The target is a cytosolic fatty-acid binding domain-containing protein from Anguilla.

Target sequence: MAFNGTWEEYEEVNYEEFLRAISLPEDAIQIAKDEKTITDIQQNGDDFVTTIKNPRETISNSFTIGKEADININEGKKMKCSVRMEGGKLICQSEMFTHVREIQGDDMVETVTVGSASFSRKSKKI

Starting minibinder sequence: SLYYLNFYSIIYYATDYQLRKDIKKLIKIKLKEGNTKKIRELKKKFNRPDIDMDEASEIYRELKQ

In silico complex, binder last:
């Protein structure tokens, strides 16, 4: 399955500007902008299990294409999100954000949008 | 609390922060337009220390009515 694997982030575009656009305080921006994320994705047909790791936390989510999901934010908080696949793009959309994942060559490219602000990142399979 | 850390949580808390700012501004406007019992009760409800984002969203919607 195209999304299966362990993905290591190697490039971010516009993340610091995105964080400012959504009004994150400067000290929090300086911590967040330098974090590298590893994402493990297990895809079985329409069913996905993602595990996102960074230096401070590990978060796992399970979701199915075509069904609403509860996305773990942190300990005990969840956010509702619809999940669909359109033209090879895996789209998770909530009231607050749209998170798009797509395979481009050997990379996974993610775009996250809140209102008019967006950022992207590229990850390679390891 | 969290500095954090994954972008889902960052978006969630930034959204909550902006919503609460908007409620504060709207309460000030509404009180100047008319210091009604409804607006005073919404202000009291908003000022509870433990309201969550769903409760804040409902207060905002009621202020807009």
């Amino acid at each position: 399955m195209a999304f299966n694997g362990t993905w290591e982030e190697y490039e971010e575009v516009n993340y610091e500007e995105f964080l400012r656009a959504i009004s994150l305080p400067e000290d929090a921006i300086q911590i967040a902008k330098d974090e590298k994320t590893i994402t493990d994705i297990q895809q079985n047909g329409d069913d996905f299990v993602t595990t996102i790791k960074n230096p401070r936390e590990t978060i796992s989510n399970s979701f199915t294409i075509g069904k609403e999901a509860d996305i773990n934010i942190n300990e005990g908080k969840k956010m509702k999100c619809s999940v669909r696949m359109e033209g090879g793009k895996l789209i998770c959309q909530s009231e607050m954000f749209t998170h798009v994942r797509e395979i481009q060559g050997d990379d996974m490219v993610e775009t996250v949008t809140v209102g008019s602000a967006s950022f992207s990142r590229k990850s390679k399979k390891i | 609390s969290l500095y954090y850390l994954n972008f889902y949580s960052i978006i969630y808390y930034a959204t909550d922060y902006q919503l609460r700012k908007d409620i504060k501004k709207l309460i000030k406007i509404k009180l100047k337009e008319g210091n009604t019992k409804k607006i005073r009760e919404l202000k009291k409800k908003f000022n509870r220390p433990d309201i969550d984002m769903d409760e804040a969203s409902e207060i905002y919607r009621e202020l807009k009515q």

Every structure and every effect on binding described here comes from computation, not from an experiment.

Should Tyr3Thr + Tyr12Arg be adopted, the target is predicted to be held more weakly. In the starting binder, loop residue Tyr3 rests on the target's Ile31, while Tyr12, in the first helix, lies against the target's Ile73, Lys77 and Met96. Losing those rings may cost useful packing, but the variant cannot be placed reliably, so its contacts are unknown. The starting design remains the parent sequence, the best so far and the basis for the next round.

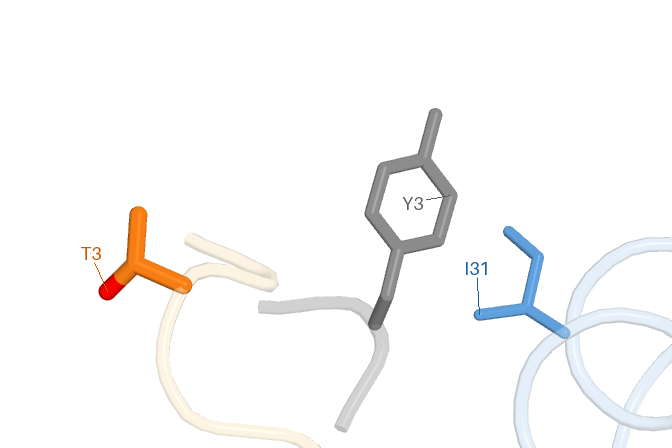
Tyr3Thr overlaid on the parent's pose near target Ile31, with the old side chain gray, the new one orange and the target residue blue. In every panel, a dashed line is a polar contact in that particular model; the text goes by what most predictions agree on, which may be fewer bonds.

If the binder undergoes Tyr4Arg + Thr15Asn, the complex is expected to form about as readily. Arg4 leans on the target's Glu57, which tyrosine only grazed, and Asn15 meets the target's Met96 just as threonine did. Neither change is kept.

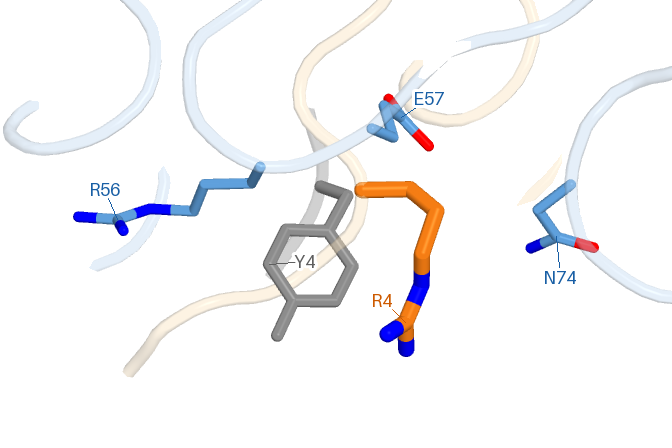
Tyr4Arg beside the target's Arg56, Glu57 and Asn74.

The binder with Leu2Met roughly matches the parent sequence in predicted binding. Leucine has no lasting contact from this loop position, and methionine only brushes the target's Arg56, probably too lightly to matter. Leu2 stays.

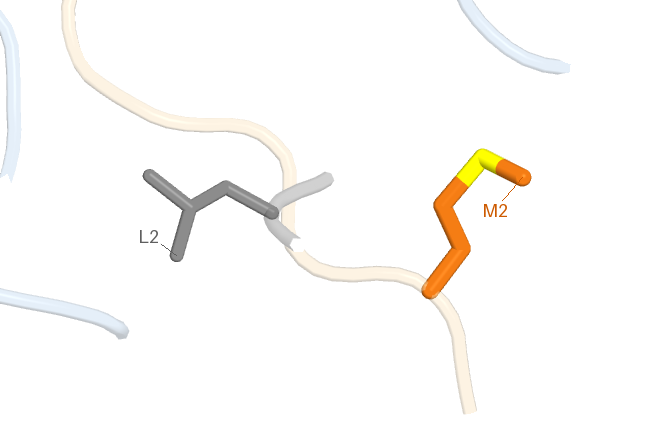
Leu2Met, with the old binder overlaid on the new pose and no target residue close enough to draw.

For Thr15Val, the computed effect on binding is strongly favorable. Threonine, in the first helix, touches the target's Met96, while valine also reaches Phe97 and Val114. Trading a hydroxyl for a methyl hardly alters size, so the likely benefit is a better match to this greasy patch. The binder's Tyr8 also switches its hydrogen bond from the target's His99 to Arg101. This variant becomes the parent sequence.

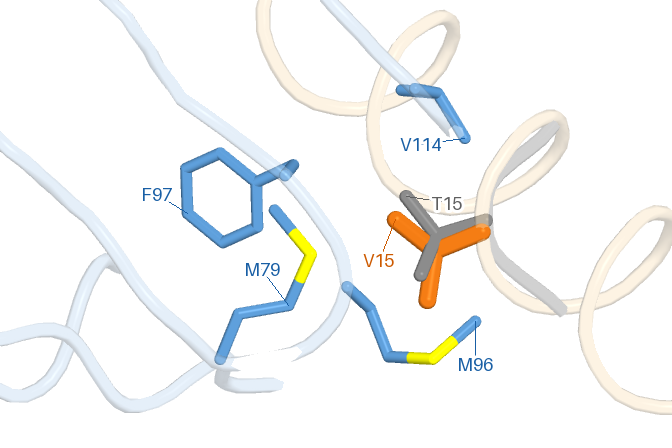
Thr15Val among the target's Met79, Met96, Phe97 and Val114, with the old binder overlaid on the new pose.

With Gln18Phe + Lys45Ile, modelled affinity improves over the parent sequence. Binder position 18 keeps the target's Val114 and Gly115 as neighbors and exchanges Met96 for Ile22 and Ala117, a nonpolar setting that should suit a phenyl ring. Position 45, in the second helix, has no steady contact either way. Phenylalanine is thus the likelier contributor, though the round does not separate the two. Both carry forward.

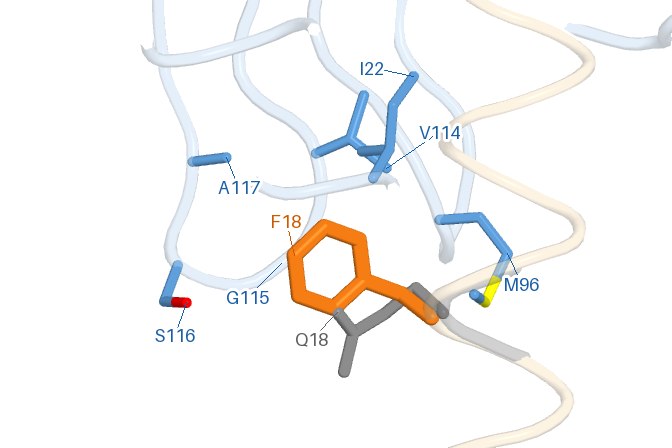
Gln18Phe near the target's Ile22, Met96, Val114, Gly115 and Ala117.

If Tyr4Asn + Glu62Lys is engineered into this binder, the target is predicted to find it a tighter partner. Tyr4 hydrogen-bonds to the target's Glu75; the shorter asparagine bonds to Glu57 instead and stays against Asn74. Binder position 62 makes no steady contact, but its third-helix neighbors Met53 and Asp54 gain packing on the target's Met96 and Met79, respectively. Either change could be responsible, and both join the parent sequence.

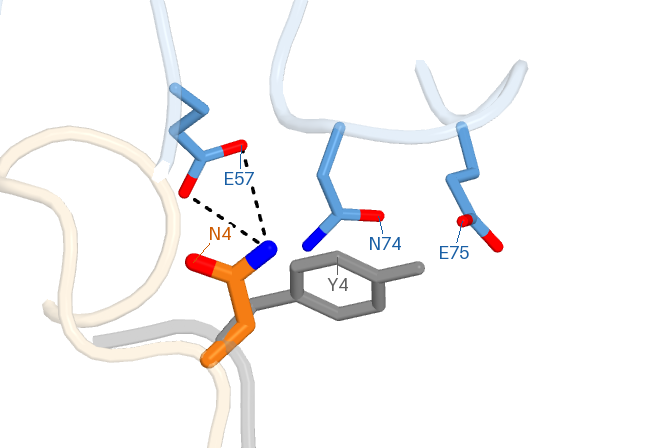
Tyr4Asn with the target's Glu57, Asn74 and Glu75.

Should Ile10Tyr be adopted, the modelled hold on the target will be far weaker. Isoleucine, in the first helix, nestles against the target's Phe18 and Leu19. Tyrosine keeps Leu19 but leaves Phe18 for the target's Tyr15, Leu24 and Ala32, and the binder's opening loop rearranges its contacts. The long ring may fit poorly where a compact, branched side chain sat. Ile10 stays.

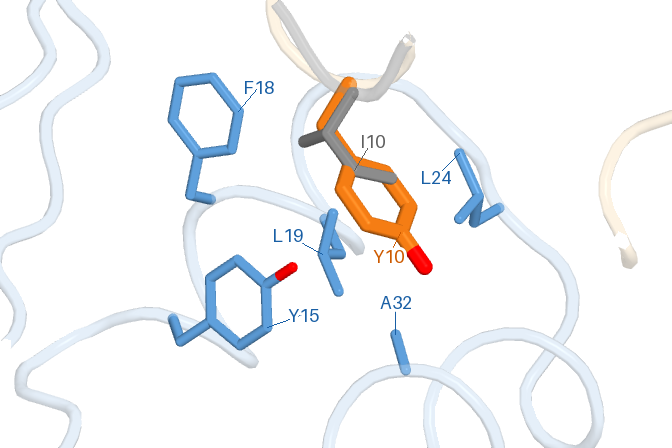
Ile10Tyr among the target's Tyr15, Phe18, Leu19, Leu24 and Ala32.

If the binder undergoes Ala14Asp, the complex is predicted to form much less readily. Alanine's methyl sits among the target's Phe18, Ile22 and Val114. No dependable pose emerges for the variant, but a larger, charged group would plausibly pay heavily for shedding water in such an oily spot. The change is dropped.

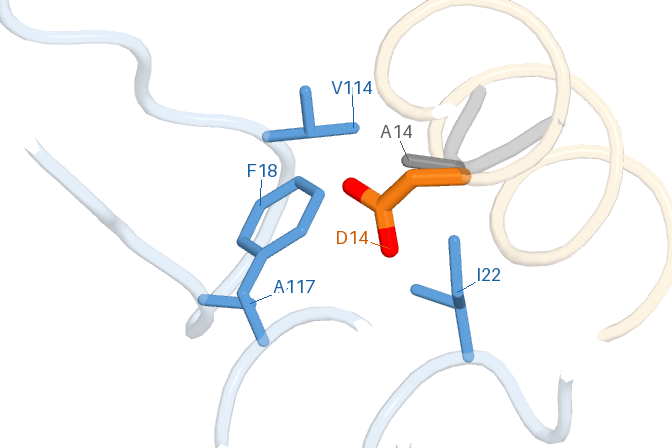
Ala14Asp overlaid on the parent's pose, near the target's Phe18, Ile22, Val114 and Ala117.

The binder with Phe7Leu is expected to bind about as well as the parent sequence. Phenylalanine lies against the target's His99, Val112, Phe119 and Arg121; leucine retains His99 and Arg121 and picks up Ile52. An aromatic ring seems optional here, but with nothing gained, Phe7 remains.

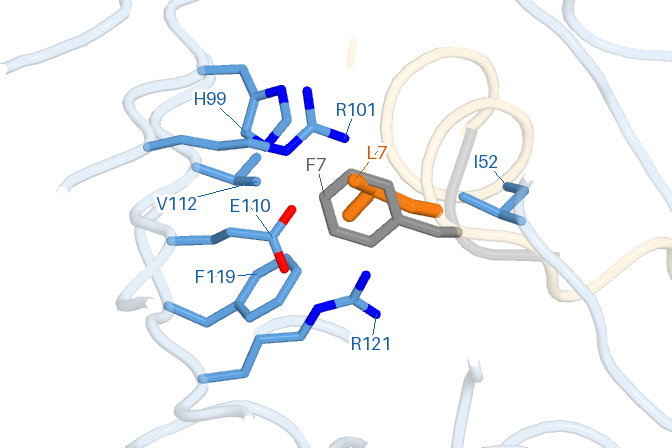
Phe7Leu surrounded by the target's Ile52, His99, Val112, Phe119 and Arg121.

For Ser9Ala + Ile10Leu, the predicted effect on binding is unfavorable. Alanine cannot make serine's hydrogen bond to the target's Asn74. Leucine keeps the target's Leu19 but trades Phe18 for Tyr15 and Phe119. Both replacements for Ile10 have now lost the target's Phe18, hinting that shape matters, though the missing hydrogen bond could also contribute. The pair is set aside.

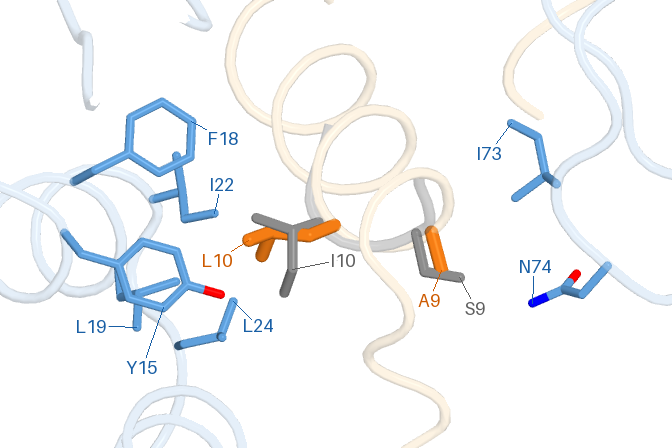
Ser9Ala + Ile10Leu near the target's Tyr15, Phe18, Leu19, Ile73 and Asn74.

The computed affinity of the Ile11Val + Ala14Leu variant declines sharply relative to the parent sequence. Valine preserves isoleucine's contacts with the target's Phe97 and Val112. Leucine at 14 loses the target's Ile22 and reaches Phe119, while the binder's Asn6 loses packing on the target's Ile52 and Glu57. Extra bulk at 14 may unsettle the fit even when it is hydrophobic, although valine's part is not isolated. Neither is kept.

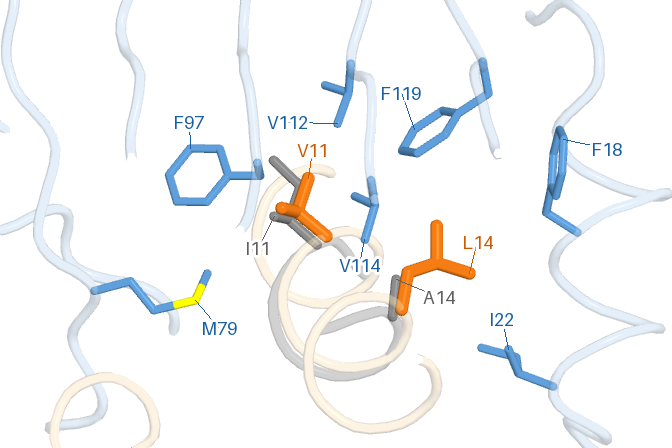
Ile11Val + Ala14Leu with the target's Phe18, Ile22, Phe97, Val112, Val114 and Phe119.

With Asp54Ile engineered in, the target is expected to find the binder a far looser partner. From the third helix, aspartate touches the target's Met79 and Lys80 and hydrogen-bonds to the Lys80 backbone. Isoleucine still meets Lys80, but its side chain cannot make that bond, and the binder's Val15 and Met53 also slip off Met79. Asp54 looks like a polar anchor, and it stays.

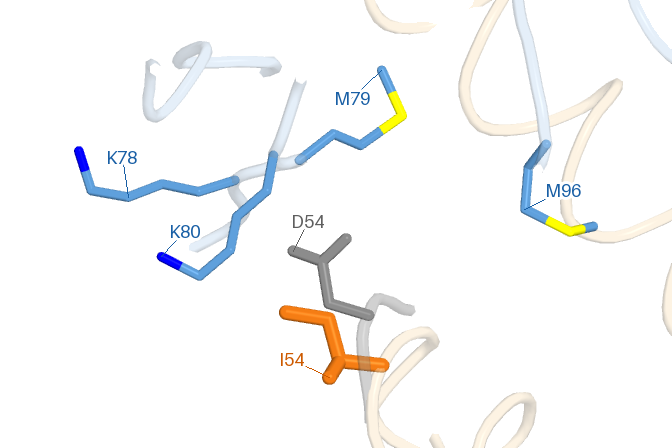
Asp54Ile beside the target's Lys78, Met79, Lys80 and Met96.

Should Ser9Asp + Tyr12Trp be adopted, the target is predicted to be held about equally tightly. Aspartate preserves the hydrogen bond to the target's Asn74, though it brings a like charge close to Glu57. Tryptophan covers the same target residues as tyrosine: Ile73, Lys77 and Met79. Both may be tolerated, or their effects may cancel. The parent sequence stands.

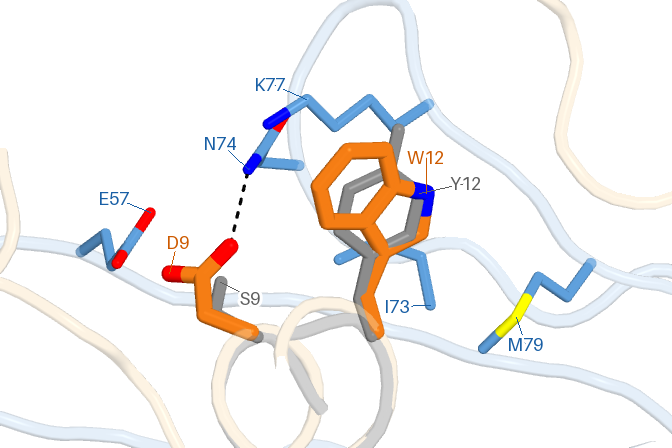
Ser9Asp + Tyr12Trp near the target's Glu57, Ile73, Asn74, Lys77 and Met79.

If the binder undergoes Ala14Thr + Arg61Tyr, the modelled complex forms far less readily. Threonine keeps alanine's target neighbors, Phe18, Ile22 and Val114, but the binder's Asn4 and Ser9 lose their hydrogen bonds. Tyrosine at 61 gives up arginine's contact with the target's Glu95. Crowding at 14 would agree with earlier rounds, though either change could do the damage. Both are discarded.

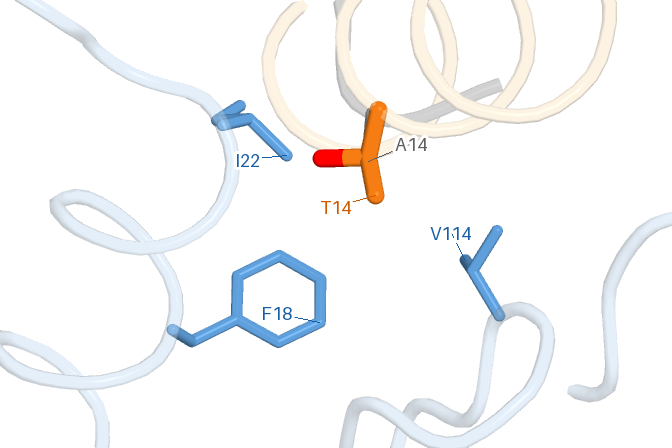
Ala14Thr among the target's Phe18, Ile22 and Val114.

The binder with Ser9Thr + Ile11Met is level with the parent sequence in predicted binding. Threonine touches the target's Asn74 without serine's hydrogen bond, and methionine adds the target's Met79 to Phe97 and Val112. The bond from the binder's Asn4 to the target's Glu57 also goes, so neither hydrogen bond appears indispensable. The changes are not carried forward.

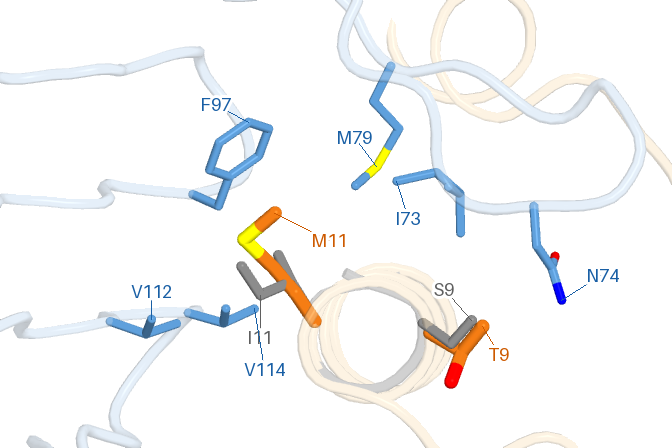
Ser9Thr + Ile11Met with the target's Ile73, Asn74, Met79, Phe97 and Val112.

For Asn6Val + Phe18Gln, the computed effect on binding is strongly unfavorable. The binder's Asn6 hydrogen-bonds to the target's Glu57 and the backbone of Ile73, whereas valine merely rests against Glu57 and Ile59. Returning binder position 18 to glutamine loses the target's Ala117. A loosened loop and reduced nonpolar packing could both contribute, and the parent sequence is retained.

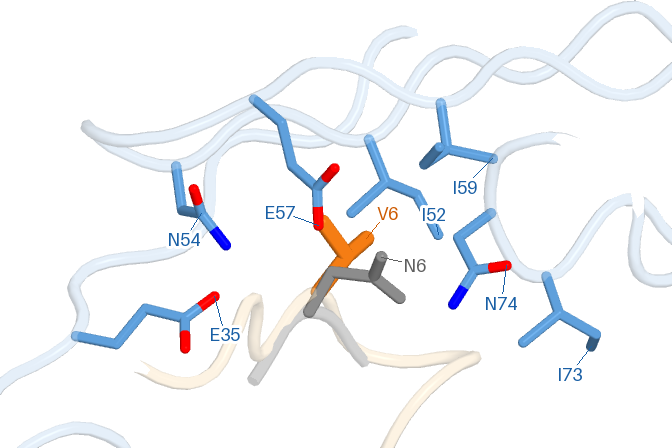
Asn6Val near the target's Ile52, Glu57, Ile59 and Ile73.

With Ser9Thr + Asp54Glu, modelled affinity falls below that of the parent sequence. Threonine lies against the target's Ile73 and Asn74 with no hydrogen bond. Glutamate keeps aspartate's charge but loses its hold on the target's Met79 and Lys80. Since Ser9Thr has already appeared in a neutral pair, suspicion falls on position 54, where an extra methylene may spoil the backbone bond. Neither change is kept.

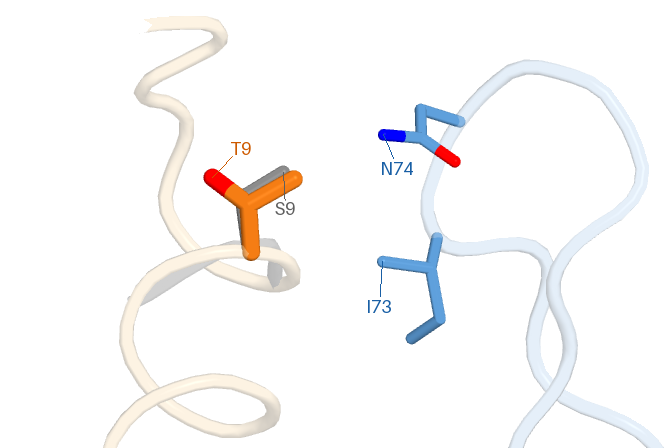
Ser9Thr beside the target's Ile73 and Asn74.

If Phe7Tyr + Tyr13Phe is engineered in, the target is predicted to find the binder a looser partner. Tyr7 keeps phenylalanine's packing and adds a hydrogen bond to the target's His99. Phe13 settles onto the target's Ile22 and Leu24, which tyrosine only skimmed. These local gains do not explain the decline, though contacts lost by the binder's Asn4 and Asn6 may play a part. The pair is dropped.

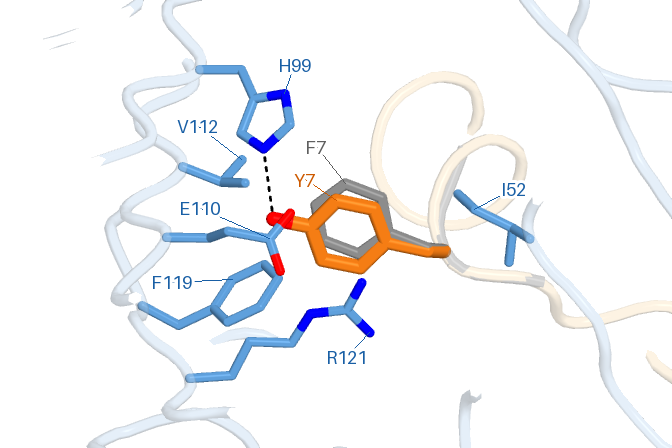
Phe7Tyr among the target's His99, Glu110, Val112, Phe119 and Arg121.

Should Phe18Glu + Ala56Leu be adopted, the target is expected to be held more weakly. Glutamate retains the target's Val114 but loses Gly115 and Ala117, and binder position 56 has no steady contact before or after. A charge probably suits this nonpolar surface less than a ring does, though the leucine cannot be ruled out. The parent sequence is unchanged.

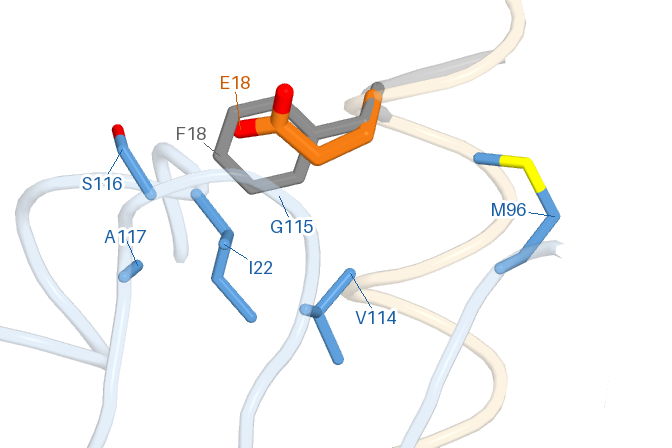
Phe18Glu near the target's Ile22, Val114, Gly115 and Ala117.

The best design overall carries Tyr4Asn + Thr15Val + Gln18Phe + Lys45Ile + Glu62Lys. It is predicted to bind far better than the start, with a confidently modelled interface.

Final sequence: SLYNLNFYSIIYYAVDYFLRKDIKKLIKIKLKEGNTKKIRELKKIFNRPDIDMDEASEIYRKLKQ

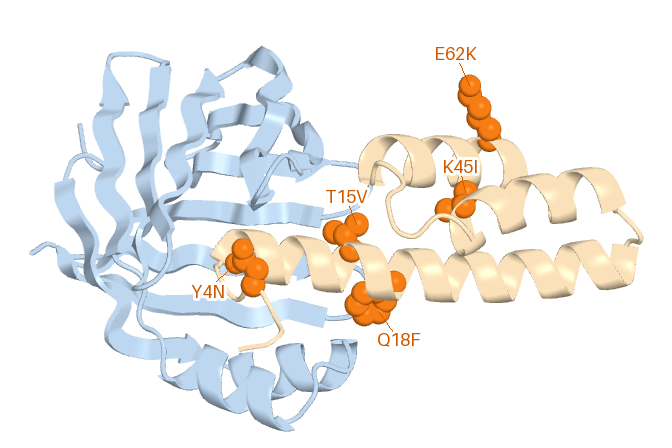
The whole final complex, with the target pale blue, the binder pale orange and side chains that differ from the start as orange spheres.

The predictions favor a binder whose first helix presents a closely fitted hydrophobic face. The clearest gain is valine at 15, against the target's Met79, Met96, Phe97 and Val114. Alanine is preferred at 14 and isoleucine at 10, both touching the target's Phe18. Paired changes also point to phenylalanine at binder position 18, over the target's Val114, Gly115 and Ala117. There is more latitude at 7, where leucine can replace phenylalanine, and apparently at 11 and 12, which accept methionine and tryptophan in neutral pairs.

Around that face, the predictions favor short polar side chains that reach the target's backbone: Asp54 to the target's Lys80 and, less certainly, Asn6 to its Ile73. Asn4, Ile45 and Lys62 arrive in favorable pairs, but their individual worth is unresolved. The changes to avoid, by these predictions, are bulk or charge at 14, a large ring at 10, a hydrophobic or longer replacement for Asp54, and polar side chains at 15 and probably 18. Extra contacts alone do not promise better predicted binding; size and chemistry seem to have to match the spot.